# Swapping residues in a minibinder against restriction endonuclease subunit S

The target is restriction endonuclease subunit S from Mycoplasmopsis cynos, possibly just one domain of it.

Target sequence: MGNLYQFGKSGGTPLSSNKEFYNGHIPFLSITDISNSDTYIYKTEKNITLKGLKNSSAWIVPKDSISLAMYASIGKVILKNNVSTSQFIFNMVFSDELNLRDFIFYALKRMELLKLWNSLSSSRHNQI

Starting binder sequence: MLNEKNLTDEDWKELNKKQGKITDKKRKAFYSLSKEEQKKIVKEMIEAQENGEDPEPLSFEYGIDYQDIYEVGGEEALKEFLEQ

Predicted starting complex, target first:
Amino acid sequence: MGNLYQFGKSGGTPLSSNKEFYNGHIPFLSITDISNSDTYIYKTEKNITLKGLKNSSAWIVPKDSISLAMYASIGKVILKNNVSTSQFIFNMVFSDELNLRDFIFYALKRMELLKLWNSLSSSRHNQI
Amino acid sequence: MLNEKNLTDEDWKELNKKQGKITDKKRKAFYSLSKEEQKKIVKEMIEAQENGEDPEPLSFEYGIDYQDIYEVGGEEALKEFLEQ
Repeated sequence: MGNLYQFGKSGGTPLSSNKEFYNGHIPFLSITDISNSDTYIYKTEKNITLKGLKNSSAWIVPKDSISLAMYASIGKVILKNNVSTSQFIFNMVFSDELNLRDFIFYALKRMELLKLWNSLSSSRHNQI
Repeated sequence: MLNEKNLTDEDWKELNKKQGKITDKKRKAFYSLSKEEQKKIVKEMIEAQENGEDPEPLSFEYGIDYQDIYEVGGEEALKEFLEQ
């Protein structure tokens, strides 16, 4: 039996004091975007530059991934565009199993994040 | 050069591949450190969070995130980092 999703990884936040890292064309998902949404996110309030991406832990979370806020019960969303995300967001990438993604999305309320990470910690090095 | 305004699916994958090479190299070097040094770095990340400082510089320097805090320091370290 394979993994429930392809891999999971938190994002990264380019240093906010460096204005060259922001106001580019790469969407940057924040916990505020998640808290203001219901299920799907199509756009983000902020964007980062290629320079911001290259000089941080940020990476591109592909569309149709689940993004989950790490602090409190802020929420979770399904991405409808490619985005980068802040460090406070855990991202679960799915290859082609969108029915499985949907099942997991609605089941996540009942899973502790630590249990999920414990089951999936070994898959990270094989997916990037 | 990539055009940020008109990124194709392949451009997005290439961006991730380049970013992954940077962070994977750092992460590999981190795990080559002694277990005591790994734990020290994780403790530094936890202390930054507790002091209201941004842990991103340490995260990027070592190529690690919340999963590595769990791997190195276990459930207790991760809970402490998340301030549970």

All structures and binding effects here are predicted rather than measured, and could be mistaken.

## Trial 1

Swapping the binder's asparagine 16 to lysine, arginine 27 to phenylalanine, serine 59 to lysine and leucine 82 to tyrosine appears highly detrimental to predicted binding. In the parent (the best design so far), Asn16 hydrogen-bonds to the backbone of target Ile60, and Leu82 rests against target Met70 and Tyr71. The variant cannot be placed reliably on the target, so the cause is unresolved.

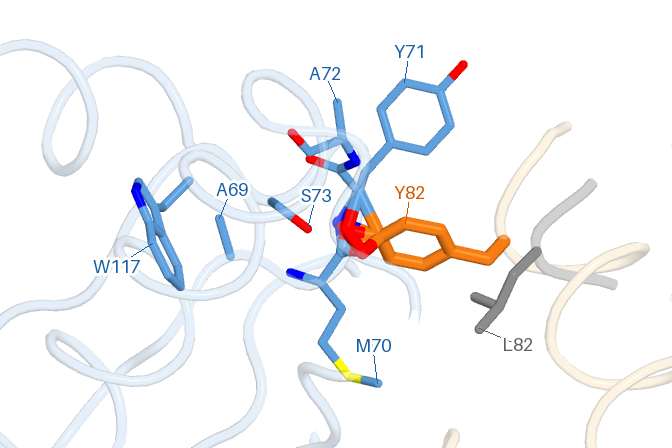
Leucine 82 to tyrosine near target Met70 and Tyr71, with the old side chain gray, the new one orange and target residues blue. These views use one predicted model apiece and draw its polar contacts as dashes; the discussion ignores those that don't recur across predictions.

## Trial 2

The variant with glutamate 4 to isoleucine, aspartate 24 to glutamate, glutamate 75 to phenylalanine and leucine 82 to aspartate has lower predicted affinity. Its pose is uncertain. Isoleucine cannot reproduce Glu4's hydrogen bonds to the backbone of target His25 and Leu50, and aspartate puts charge at a formerly hydrophobic contact; either could matter.

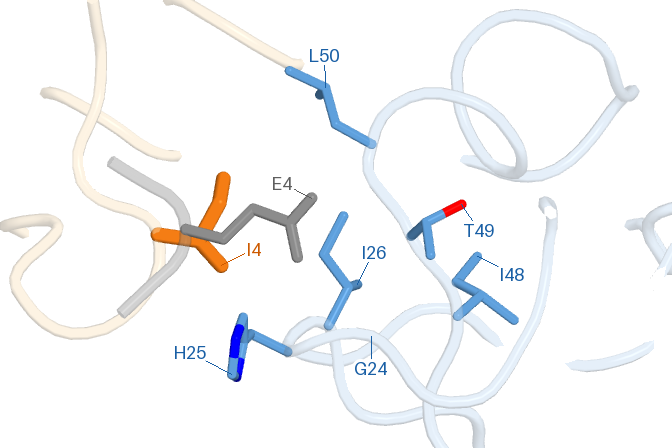
Glutamate 4 to isoleucine near target His25, Thr49 and Leu50.

## Trial 3

Modelling asparagine 16 to aspartate, phenylalanine 60 to asparagine, glutamate 71 to serine and leucine 82 to methionine suggests much poorer binding. The parent's Phe60 lies against target Asn55 and Ser56, and asparagine offers less surface there. Without a trustworthy pose, no single swap can be blamed, and the starting design remains the parent.

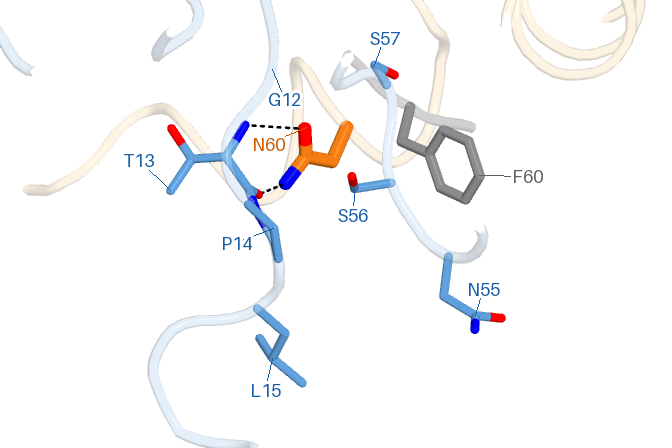
Phenylalanine 60 to asparagine near target Asn55, Ser56 and Ser57.

## Trial 4

Tryptophan 12 to isoleucine, in the binder's first helix, appears beneficial to predicted binding. Isoleucine keeps the contacts with target Ile60 and Asn82 but leaves Ile26. Binder Glu4 and Leu7 now reach that residue, while binder Leu2 meets target Leu50. The smaller side chain may let the N-terminal loop settle closer. This variant becomes the parent.

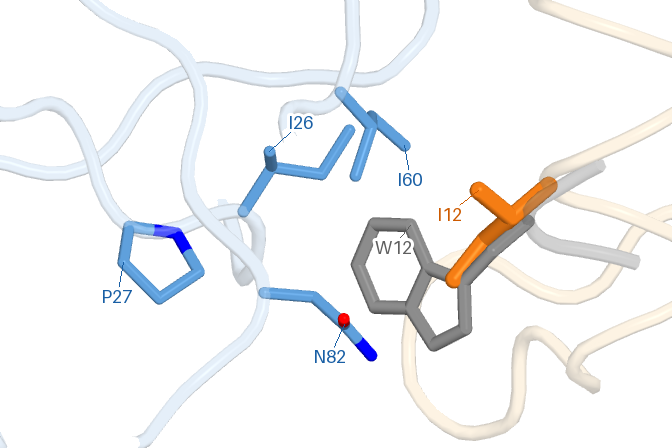
Tryptophan 12 to isoleucine near target Ile26, Ile60 and Asn82.

## Trial 5

With isoleucine 22 to lysine, predicted affinity is similar to the parent's. Ile22 has no lasting target contact and lysine only grazes target Lys54, so the position seems peripheral. The swap is not kept.

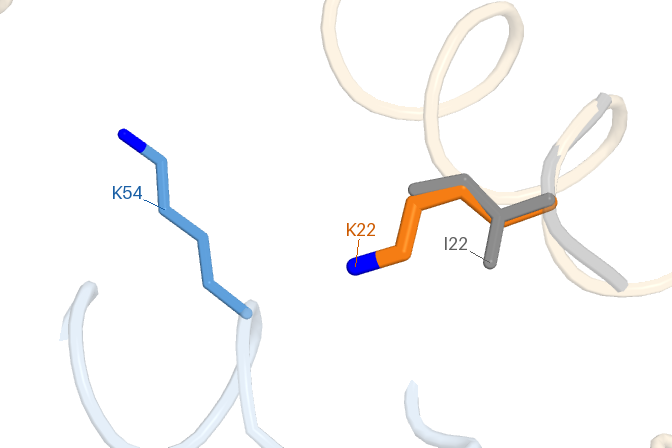
Isoleucine 22 to lysine near target Lys54.

## Trial 6

Modelling leucine 15 to lysine with aspartate 24 to glutamate suggests poorer binding. Binder residue 15 moves from target Leu50 to Leu53, and binder Leu2 and Leu7 lose their packing. Charge may disturb this hydrophobic cluster, although residue 24 also loses a faint contact with target Gln127.

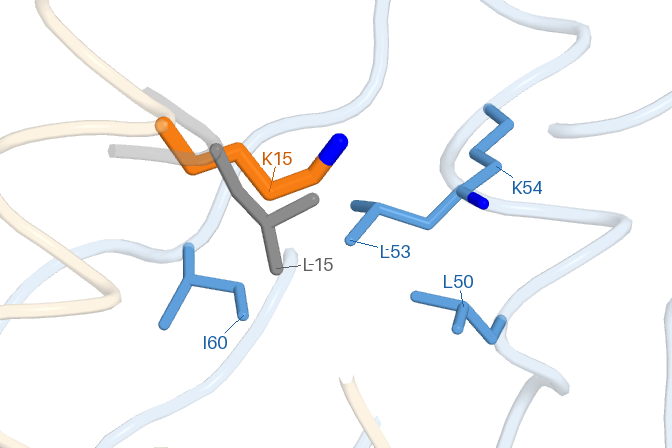
Leucine 15 to lysine near target Leu50 and Leu53.

## Trial 7

Glycine 20 to valine appears inconsequential for predicted binding. Glycine skims target Lys9 and Ile128, and valine only brushes target Phe7, so the added bulk finds little to grip. The parent stays.

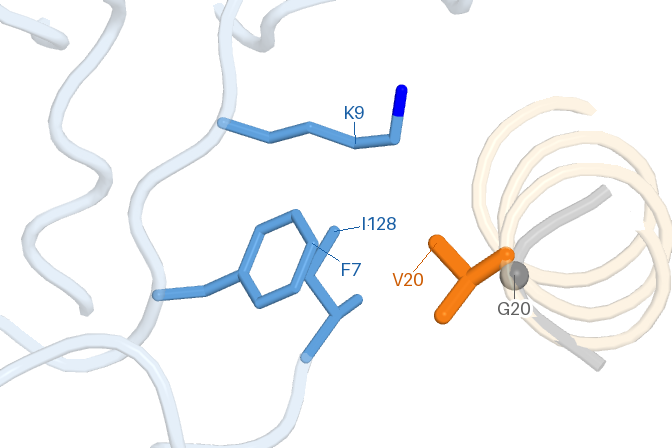
Glycine 20 to valine near target Phe7, Lys9 and Ile128.

## Trial 8

The variant with proline 55 to alanine and glutamate 71 to aspartate has similar predicted affinity. Only Pro55's marginal contact with target Gln87 is lost at these sites, since residue 71 has no steady partner in either form. Neither swap is kept.

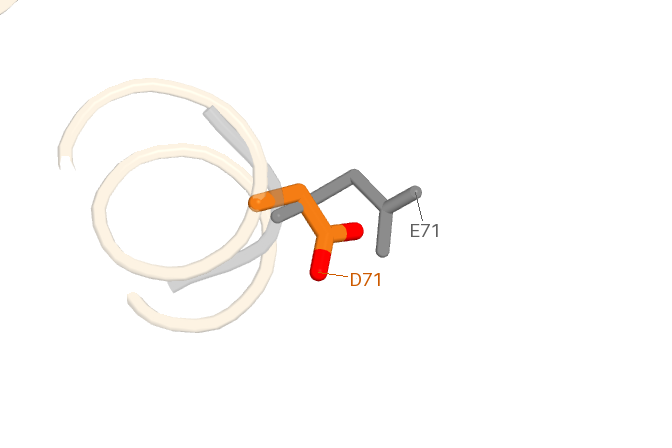
Glutamate 71 to aspartate, with no target residue close enough to draw.

## Trial 9

Modelling asparagine 16 to arginine, glycine 63 to alanine, glutamate 75 to glutamine and leucine 82 to histidine suggests poorer binding. Arg16 touches target Trp59 and Pro62 but lacks the hydrogen bond to Ile60's backbone. Gln75 leaves target Leu114, His82 trades target Met70 for Tyr71, and residue 63 stays clear of the interface. Any of these losses could contribute.

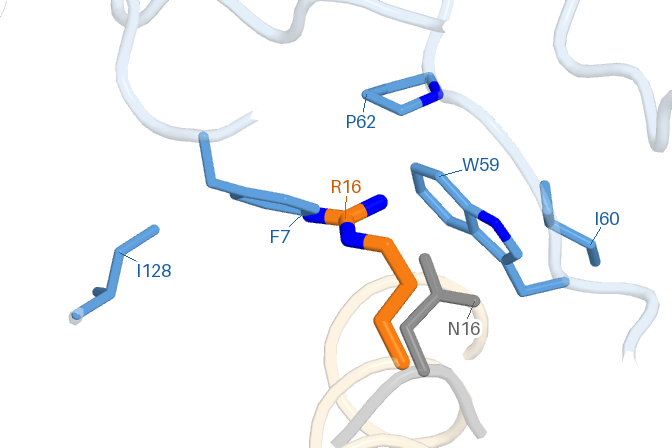
Asparagine 16 to arginine near target Trp59, Ile60 and Pro62.

## Trial 10

Swapping lysine 5 to glutamate, threonine 23 to serine, aspartate 65 to serine and glutamine 67 to asparagine appears detrimental to predicted binding. Ser65 loses aspartate's salt bridge to target Arg124 and its hydrogen bond to Ser10, while the shorter Asn67 no longer reaches Arg124. These losses plausibly outweigh Glu5's new hydrogen bond to target His25. Residue 23 changes little.

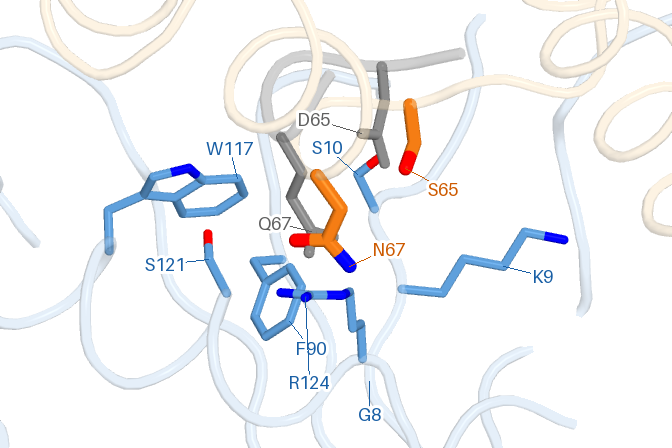
Glutamine 67 to asparagine and aspartate 65 to serine near target Ser10, Trp117 and Arg124.

## Trial 11

With leucine 2 to lysine and glutamate 56 to arginine, predicted affinity is lower. Glu56 hydrogen-bonds to the backbone of target Thr13 and Ser57 and to Ser57's side chain. Arginine, a donor replacing an acceptor, merely leans on target Thr13 and Gln87. Lys2 also largely lets go of target Leu50, so both swaps are suspects.

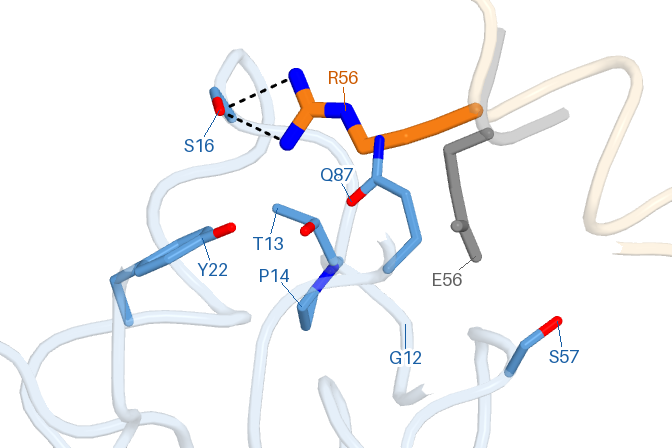
Glutamate 56 to arginine near target Thr13, Ser57 and Gln87.

## Trial 12

Modelling threonine 23 to glutamine with tyrosine 70 to methionine suggests essentially unchanged binding. The longer Gln23 gains a hydrogen bond to target Lys9, while Met70 gives up tyrosine's packing on target Trp117 and hydrogen bond to Asn118. The effects may cancel, and the parent stays.

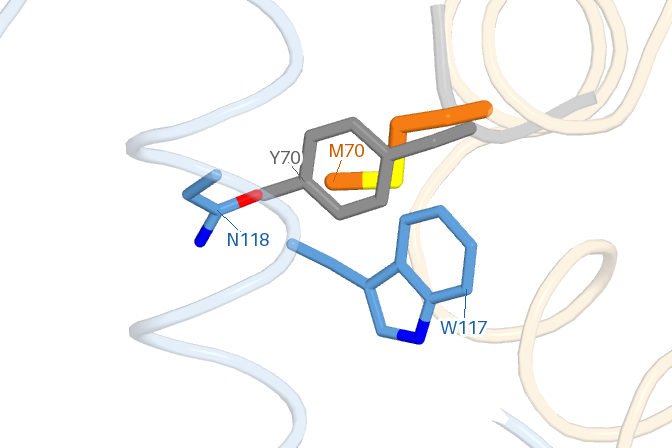
Tyrosine 70 to methionine near target Trp117 and Asn118.

## Trial 13

Serine 59 to glutamine with tyrosine 66 to methionine appears highly beneficial to predicted binding. Where serine only grazes target Ser57, glutamine packs against it and hydrogen-bonds to the backbone of target Gly11. Met66, in the fourth helix, keeps target Ser10, Met70 and Trp117 and exchanges Phe90 for Phe88; a flexible nonpolar chain may fit this largely hydrophobic site better. The credit cannot be divided, and both swaps enter the parent.

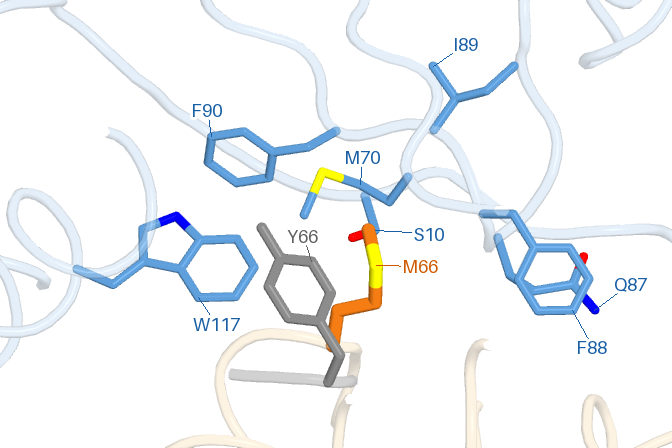
Tyrosine 66 to methionine near target Met70, Phe88, Phe90 and Trp117.

## Trial 14

The variant with glutamine 49 to histidine, proline 55 to aspartate, phenylalanine 60 to methionine and glutamate 83 to asparagine has higher predicted affinity. Asp55 hydrogen-bonds to target Gln87, and neighboring binder Asp54 gains a bond to the backbone of target Ser16. His49 keeps target Phe88, Met60 keeps Ser56 but leaves Asn55, and Asn83 loses target Tyr71.

Alanine at 55 came with no gain, so the new polar contacts are a likelier explanation than removing proline, though no swap is isolated. All four are carried forward.

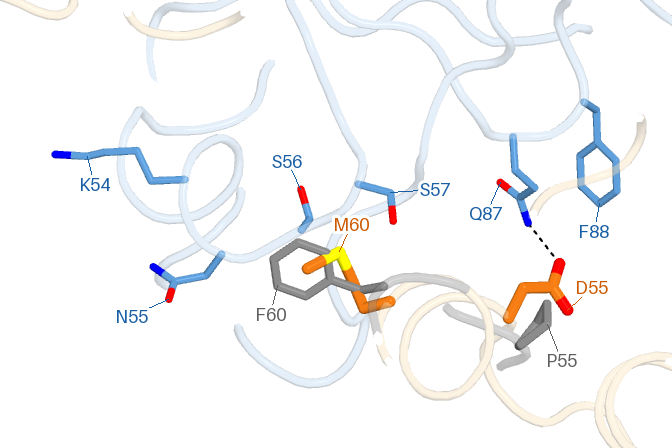
Phenylalanine 60 to methionine and proline 55 to aspartate near target Asn55, Ser56 and Gln87.

## Trial 15

Modelling asparagine 16 to leucine with arginine 27 to histidine suggests poorer binding. Leucine still touches target Trp59, but leaves Ile128 and has no polar group for Ile60's backbone. His27 stays against target Arg124 and relieves the close approach of like charges, yet loses a hydrogen bond to that residue's backbone. The missing bonds may explain the decline.

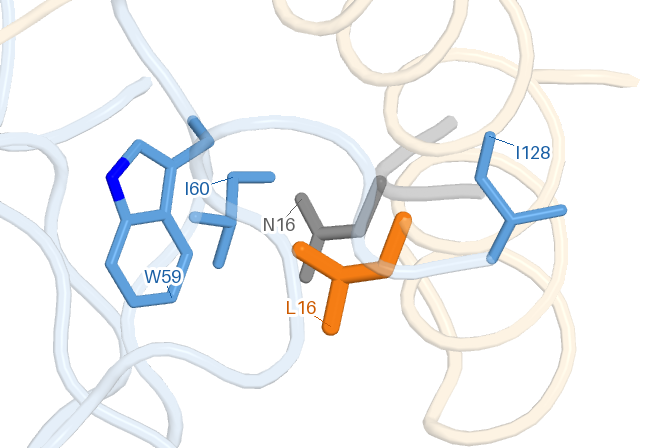
Asparagine 16 to leucine near target Trp59, Ile60 and Ile128.

## Trial 16

Lysine 18 to glutamate with glutamine 67 to methionine appears detrimental to predicted binding. Residue 18 has no stable target contact in either form. Met67 keeps target Trp117 and adds Phe90 and Ser121, but loses glutamine's packing and hydrogen bond with Arg124. As with asparagine here, losing Arg124 is a plausible cause.

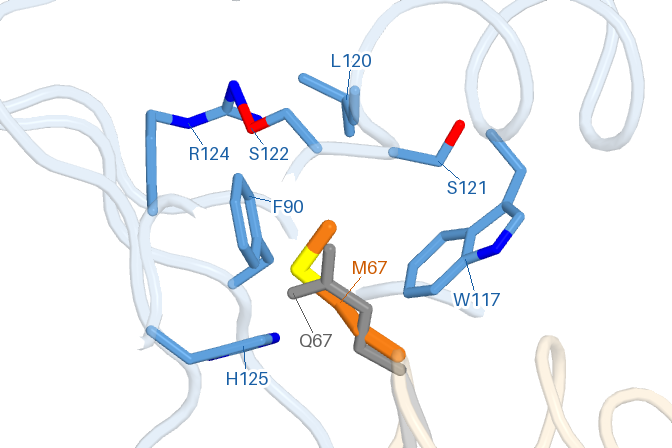
Glutamine 67 to methionine near target Phe90, Trp117, Ser121 and Arg124.

## The resulting design

The best design comes from trial 14 and also carries the swaps of trials 4 and 13. It is predicted to bind far better than the starting design, with a confidently modelled interface.

Final binder sequence: MLNEKNLTDEDIKELNKKQGKITDKKRKAFYSLSKEEQKKIVKEMIEAHENGEDDEPLQMEYGIDMQDIYEVGGEEALKEFLNQ

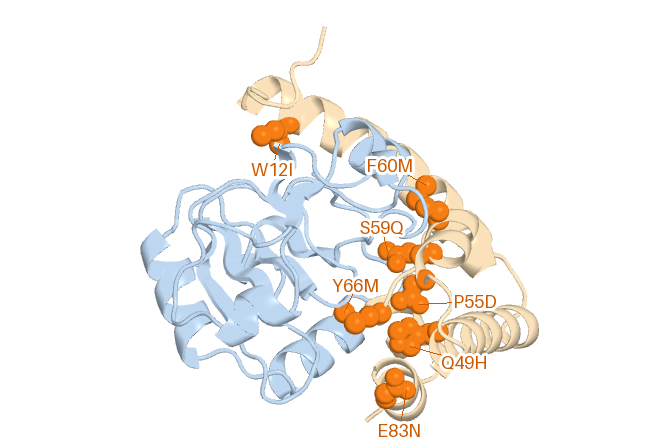
The final complex, with the target pale blue, the binder pale orange and side chains that differ from the start as orange spheres.

## What this target wants

The predictions favor aliphatic side chains at binder positions 2, 7, 12 and 15, against target Ile26, Leu50 and Ile60. Isoleucine over tryptophan at 12 is the only gain isolated to one swap. Around target Met70, Phe88 and Trp117, they favor methionine at 66 and leucine at 82.

They also favor polar side chains that reach the target's backbone: binder Glu4, Asn16, Glu56 and Gln59. Binder Asp55 suits target Gln87, and target Arg124 is served by the acidic Asp65 and Asp68 together with Gln67's amide.

The predictions argue against lysine at binder positions 2 and 15, charge reversal at 56, and giving up Arg124 contacts at 65 or 67. Every variant replacing Asn16 or Leu82 fares worse, but all these warnings rest on combined swaps. The changes tried at binder positions 20 and 22 make little predicted difference.